Designing a small protein against an Exiguobacterium NUDIX hydrolase

How does a small protein grip an exposed β-strand? The strand's backbone offers hydrogen bonds, but water competes for them, and its side chains mix oily groups with charges of both signs. That is the problem posed by this site on a NUDIX hydrolase from Exiguobacterium. All structures and binding effects here are computed, not measured.

The target: MKEIRLHDVKRVFASSTEQLPKNAAAVLVPLVERDGEVHLLFQVRAKTLRSQPGEIAFPGGRIDPGEQPRAAAVRETTEELNIRETEIEIIGTLEPLVTPNRSIIYPYLGILTAEDIQPSPMEVDHIFYVALADLLAAEPIQGEMEWRIRPGKTVPTDRLANRDAYVDRTYKTVEHFYEHEEYLIWGLTAKILRQMLRTLTQY

The starting binder, 77 residues long: RRTLRIRVDLELDEDGNLKPKDLDVEYSSDDDDDDFRVRYEFFQDDGGAFLTIVLIFDDGRRLSLIFNLDFDFDDDR

Structure prediction before any mutation:
């Protein structure tokens, strides 16, 4: 019988590499200079979309197979904002976020130099700008969301092999709500925004 | 300081459909003592489940939240 040694095991696994999670996405936090002040650009999702129509988000989307997260952030931004790649300068990264469905979001910070941005109407209803100074001075509403789920009367929980899996479940999340004019920025977008703002105030 | 606490009670039937049973909303502000009303609407179809919550303050302000209830507890095992 052939003896297995450490170098044999090492050889078998030598081509193994870290892979991006299956549900990975990238976003760009877009900085724009307007009237001598730094602004952030936000987009409102097209109202024809089924999921969360009109939700406020940063440009971004899923990472294609074999694509680097930075490249995905740039590509999605060019597609959604109808701008050229040369009009996007990545200047930094933020820490990745894990979503409740175990997706990972890779946020990038970038400067947009495009003038008169006309977003793609199929994906974006419109864009708006918020001065960075206003966001830094803001006091967001701190929200606590609690979701309690229980089996209905018709679920036969007393006959299940794994009763513990069908008891009441409680999920808690912390939210921050940033108000600007008619807009409310919250959820994942506010988590990314808040991370950026907190990093800026540490210096 | 402004804080918002929202509790949503959902019932899961044997077909995997969610039904809202109760909604409790608490809002407080250091500067405001305004009363408010809460309205909500739940919608579910093959494309997902959606919960809209609207706080309506006495001065006419509205705070509108829309949730997609495509949670992890949809069977992802």
């Amino acid at each position: 019988m052939k003896e297995i040694r450490l170098h044999d095991v090492k050889r078998v696994f030598a081509s193994s590499t870290e892979q991006l999670p299956k549900n990975a996405a990238a976003v760009l936090v877009p900085l724009v200079e307007r009237d001598g002040e730094v602004h952030l650009l936000f987009q409102v999702r097209a109202k024809t979309l089924r999921s969360q129509p009109g939700e406020i988000a940063f440009p971004g989307g899923r990472i294609d197979p074999g694509e680097q997260p930075r490249a995905a952030a740039v590509r999605e931004t060019t597609e959604e904002l109808n701008i050229r790649e040369t009009e996007i300068e990545i200047i930094g990264t933020l820490e990745p976020l894990v979503t409740p469905n175990r997706s990972i979001i890779y946020p990038y910070l970038g400067i947009l130099t495009a003038e008169d941005i006309q977003p793609s109407p199929m994906e974006v209803d419109h864009i708006f700008y918020v001065a960075l100074a206003d966001l830094l001075a803001a006091e967001p509403i701190q929200g606590e969301m609690e979701w309690r789920i229980r089996p209905g009367k018709t679920v036969p929980t007393d006959r299940l092999a794994n009763r513990d899996a069908y008891v009441d479940r409680t999920y808690k999340t912390v939210e921050h709500f940033y108000e600007h004019e008619e807009y409310l920025i919250w959820g994942l977008t506010a988590k990314i925004l808040r991370q950026m703002l907190r990093t800026l105030t540490q210096y | 300081r402004r804080t918002l606490r929202i509790r949503v009670d959902l019932e899961l039937d044997e077909d995997g459909n969610l039904k809202p049973k109760d909604l409790d909303v608490e809002y407080s502000s250091d500067d405001d003592d305004d009363d408010f009303r809460v309205r909500y609407e739940f919608f579910q179809d093959d494309g997902g489940a959606f919960l809209t919550i609207v706080l309506i303050f006495d001065d006419g302000r509205r705070l509108s939240l829309i949730f997609n209830l495509d949670f992890d507890f949809d069977d992802d095992r």

The binder's first strand pairs with the target from Q142 to G152, while its fifth strand and the following loop cover nearby hydrophobic side chains. Every mutation is in the binder, and each design is built on the running best and compared with it.

Binder R5 forms a salt bridge with target E144, and loop residue F73 rests against target I149 and Y171. Should R5→N + F73→R be expected to bind worse than the running best?

Result: No, about the same is predicted, and the running best stands. N5 hydrogen-bonds to the backbone of target E144, and R73 makes a backbone hydrogen bond with target N101. These may offset the lost contacts.

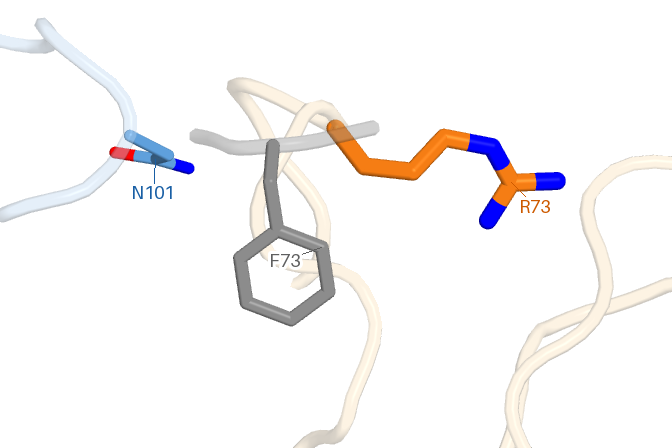
F73→R near target N101, with the old binder laid onto the new pose; in close-ups the old side chain is gray, the new one orange and the target blue. Only one of the repeated predictions is pictured each time, with dashes for its possible hydrogen bonds; the text follows the consensus of the predictions, so the two can differ.

Binder L51, on the fourth strand, grazes target W147, while F67, on the fifth, lies against target M145, W147 and W186. Can we order L51→K + F67→Y without expecting to lose binding?

Result: No, predicted binding drops sharply, and no reliable complex emerges. A charge or hydroxyl may be costly to bury on this oily patch, though either mutation could be responsible.

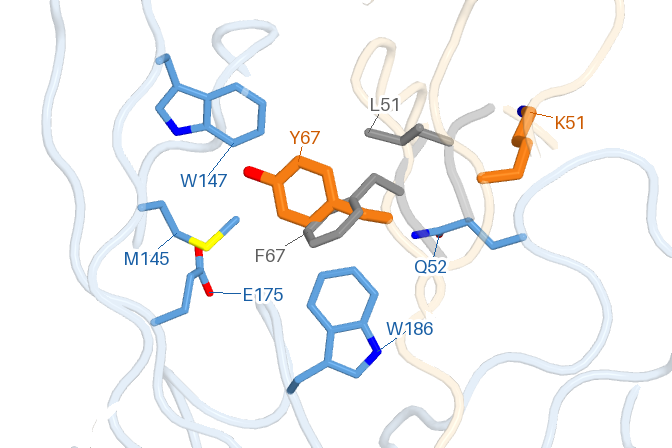
L51→K + F67→Y, with target Q52, M145, W147, E175 and W186.

Binder R7 touches target E146 and the like-charged R148, L12 pairs its backbone with target R150 and G152, and loop residue E14 brushes target T154 and V155. Could R7→K + L12→P + E14→R tighten the modelled hold?

Result: No, the modelled hold is looser. K7 keeps only target E146, R14 finds no lasting partner, and P12 touches target G152 without the backbone bonds. Proline has no amide hydrogen to donate, making it the likeliest culprit.

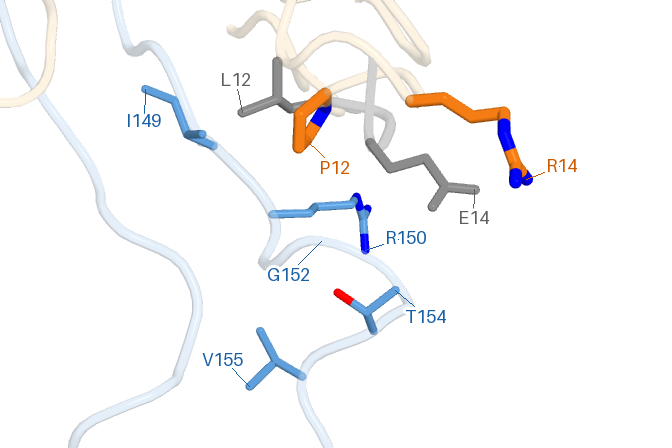
L12→P + E14→R, with target I149, R150, G152, T154 and V155.

Binder L10 contacts target W147 and I149 and pairs with the backbone of R148 and R150. Binder L69 also touches target W147, and E14 remains peripheral. Should L10→D + E14→G + L69→F go forward to affinity maturation?

Result: No, predicted binding suffers badly, with no dependable pose. Aspartate among hydrophobic neighbours is a plausible cause, but it is not tested alone.

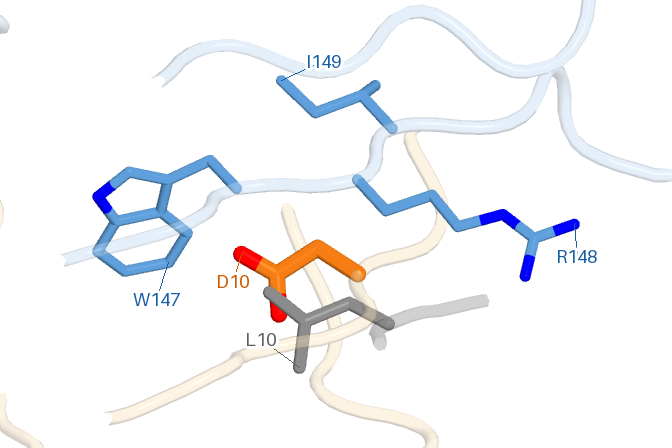
L10→D, with target W147, R148 and I149.

Binder L10 and F71 both lean on target W147, and L65 on target F177. Should we worry about predicted binding after L10→V + L65→F + F71→H?

Result: Yes, it is predicted to worsen. V10 keeps the backbone bonds and target W147 but loses I149. F65 still meets target F177, and H71 trades W147 for a hydrogen bond to Y171. Thinner hydrophobic cover may explain the decline.

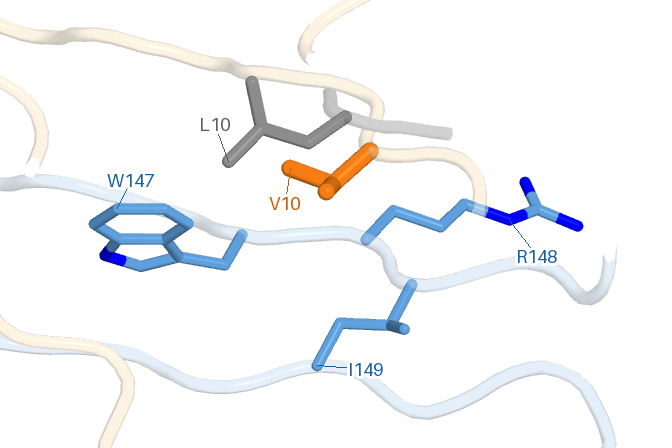
L10→V, with target W147, R148 and I149.

Binder R2 forms a salt bridge with target E179, bonds to the backbones of E139 and Q142, and touches I141, as does binder Y27. Will the modelled target be held less tightly after R2→K + Y27→I?

Result: Yes, far less tightly in the prediction. K2 keeps target I141 and Q142 but loses both glutamates, and I27 has no stable contact. Loosening this end of the interface may be the cost, though the mutations' shares are unknown.

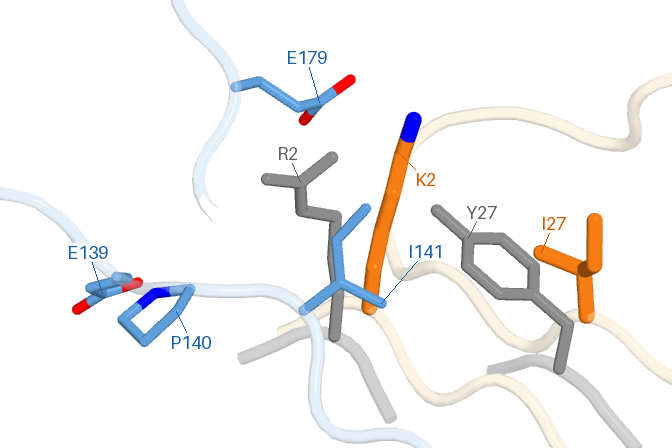
R2→K + Y27→I, with target E139, P140, I141 and E179.

Binder E14 only skims target T154 and V155, and loop residue D72 has no regular partner. Is E14→L + D72→Q expected to bind worse than the running best?

Result: No, it should bind better by prediction, and it becomes the running best. L14 settles against target V155 and Y166, while Q72 remains unengaged. Leucine probably suits those nonpolar surfaces, although the charge removed at position 72 could also matter.

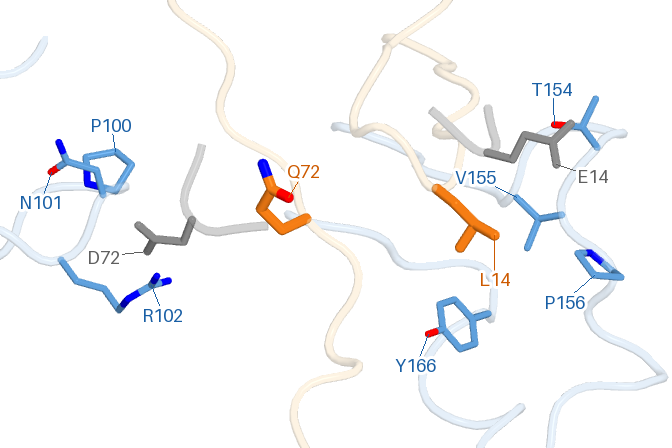
E14→L + D72→Q, with target P100, N101, R102, V155 and Y166 among the residues drawn.

Binder F67 sits against target M145, W147 and W186. Can we order F67→W without expecting a loss?

Result: No, predicted binding drops. W67 meets the same residues, so the contacts do not explain why.

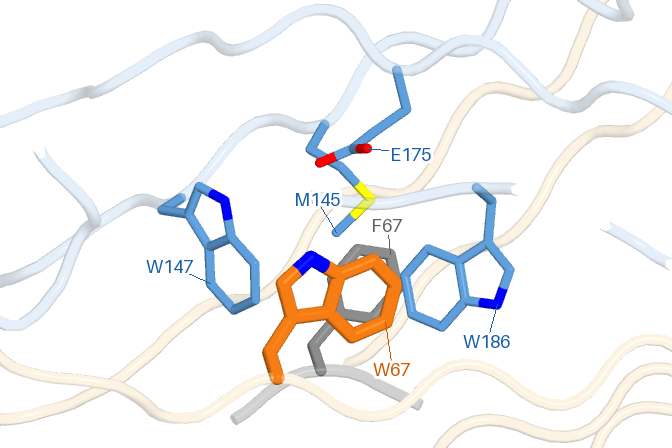
F67→W, with target M145, W147, E175 and W186.

Binder I6 pairs with the backbone of target E144 and E146 and touches M145. Binder F71 now contacts target W147, I149 and Y171, and F67 is as before. Could I6→F + F67→W + F71→E give a tighter modelled hold?

Result: Yes, the modelled hold is tighter, and all three carry forward. F6 keeps its contacts and reaches target F177, W67 keeps the same partners, and E71 lies lightly by target P100 and N101. Since W67 alone fares worse, the gain presumably depends on one or both companions, perhaps the added aromatic packing of F6.

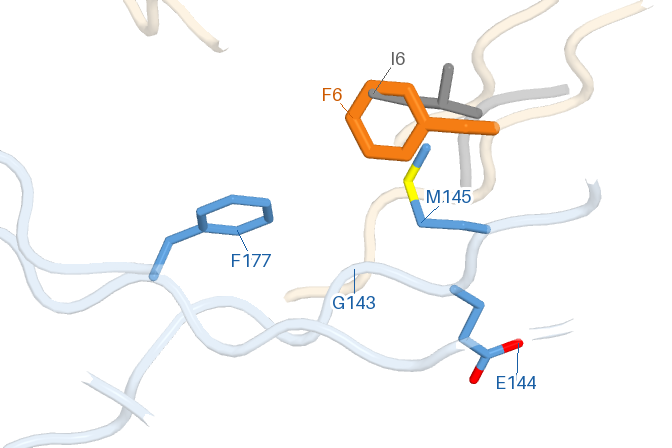
I6→F, with target G143, E144, M145 and F177.

Binder R5 still bridges to target E144, V8 pairs with the backbone of target E146 and R148, and both V8 and W67 touch target W147. Should R5→H + V8→G + W67→I enter affinity maturation?

Result: No, predicted binding falls steeply, and no trustworthy pose remains. Glycine favors strands poorly, and shrinking both 8 and 67 could uncover target W147, but no single cause is isolated.

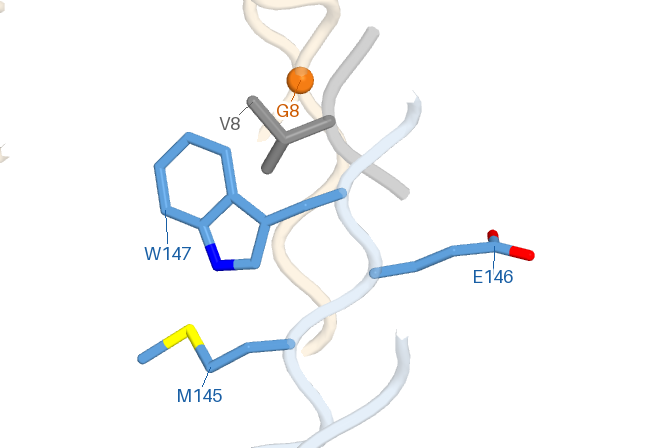
V8→G, with target M145, E146 and W147.

Binder L63, on the fifth strand, touches target L184. Should we fear that L63→W will hurt predicted binding?

Result: No, it is predicted to enhance it, and this becomes the running best. W63 spans target I141, F177, E179 and L184 and hydrogen-bonds to E179. An indole, broad and carrying an NH donor, seems suited to this oily patch with an acidic rim. Binder R2 loses its bonds to target E139 and E179, so those appear dispensable here.

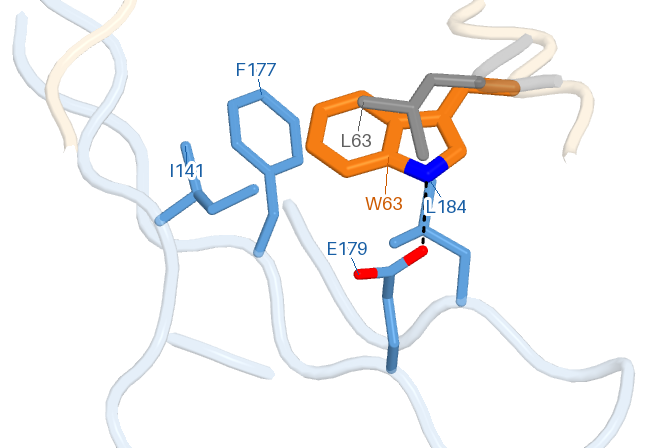
L63→W, with target I141, F177, E179 and L184.

Binder D9, on the first strand, makes slight contact with target R148. Will the modelled target be bound less tightly after D9→E?

Result: No, about as tightly in the prediction, and D9 stays. E9 forms a salt bridge with target R150, but competition from water may leave little net gain.

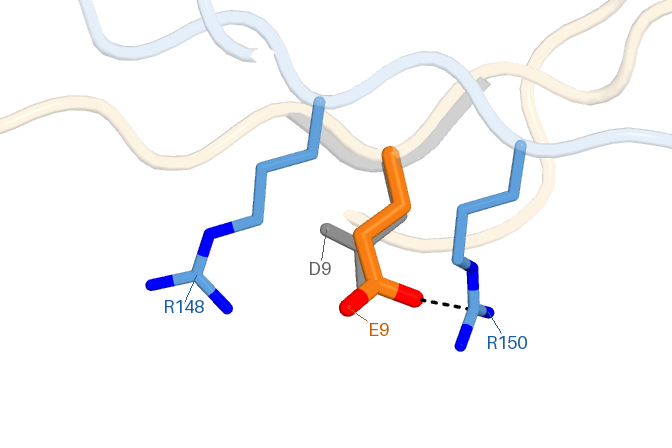
D9→E, with target R148 and R150.

Binder D9 again grazes target R148, loop residue S29 has no consistent contact, and I66 just reaches target E55 and W186. Should D9→E + S29→Y + I66→V be expected to bind worse than the running best?

Result: No, about the same is predicted, and none is kept. E9 touches target R150, Y29 stays unengaged, and V66 remains marginal, suggesting these side chains contribute little.

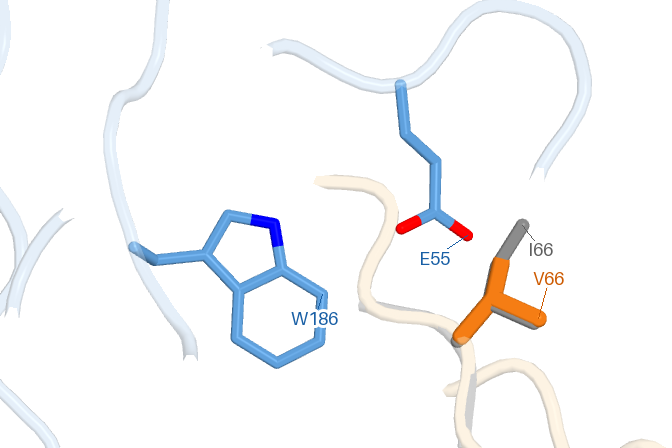
I66→V, with target E55 and W186.

Binder D46, in a loop, forms a salt bridge with target R50. Can we order D46→P without expecting to lose binding?

Result: Yes, predicted binding holds steady, though the running best is unchanged. P46 loses the bridge, which evidently adds little, perhaps because binder D45 also pairs with that arginine.

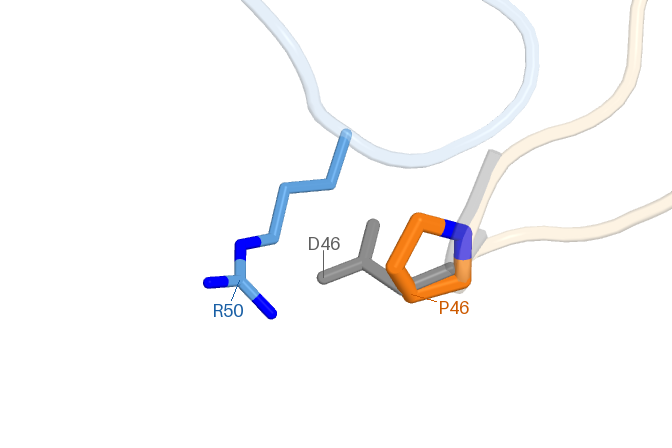
D46→P, with target R50.

Binder T3, on the first strand, rests on target E144. Could T3→I tighten the modelled hold?

Result: No, the modelled hold stays similar, and T3 is retained. I3 touches the same glutamate, which probably offers little reward for extra hydrophobicity.

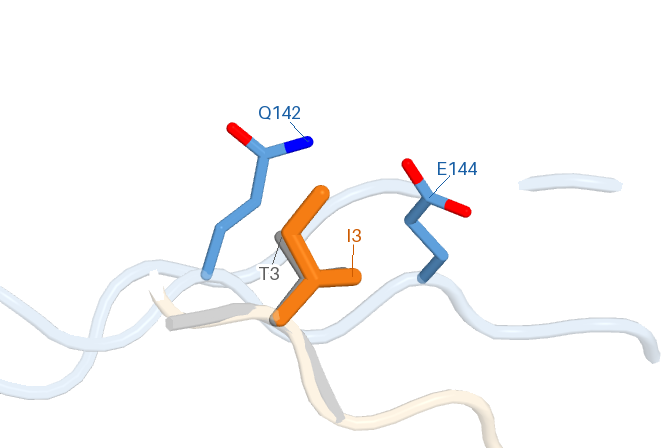
T3→I, with target Q142 and E144.

The best design overall carries I6→F + E14→L + L63→W + F67→W + F71→E + D72→Q. It is predicted to bind far better than the start, with a confidently modelled interface.

Its sequence: RRTLRFRVDLELDLDGNLKPKDLDVEYSSDDDDDDFRVRYEFFQDDGGAFLTIVLIFDDGRRWSLIWNLDEQFDDDR

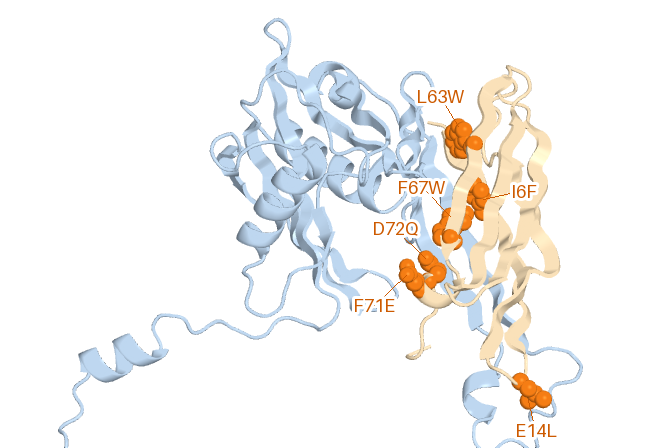
The whole final complex, target pale blue and binder pale orange, with side chains that differ from the start as orange spheres.

What does this target want? The predictions favor unbroken backbone pairing from binder positions 2 to 12, with hydrophobic side chains along it: phenylalanine at 6 over target M145 and F177, valine at 8 and leucine at 10 over W147, and leucine at 14 near V155. Tryptophan at 63 is the one gain shown in isolation. Position 67 seems to want an aromatic ring, with tryptophan's value depending on its companions.

The predictions argue against proline or glycine in the pairing strand, polar groups on the patch around target W147, and changing R2 and Y27 together, although that evidence comes from combined mutations. Adding or removing salt bridges at binder positions 9 and 46 makes little predicted difference.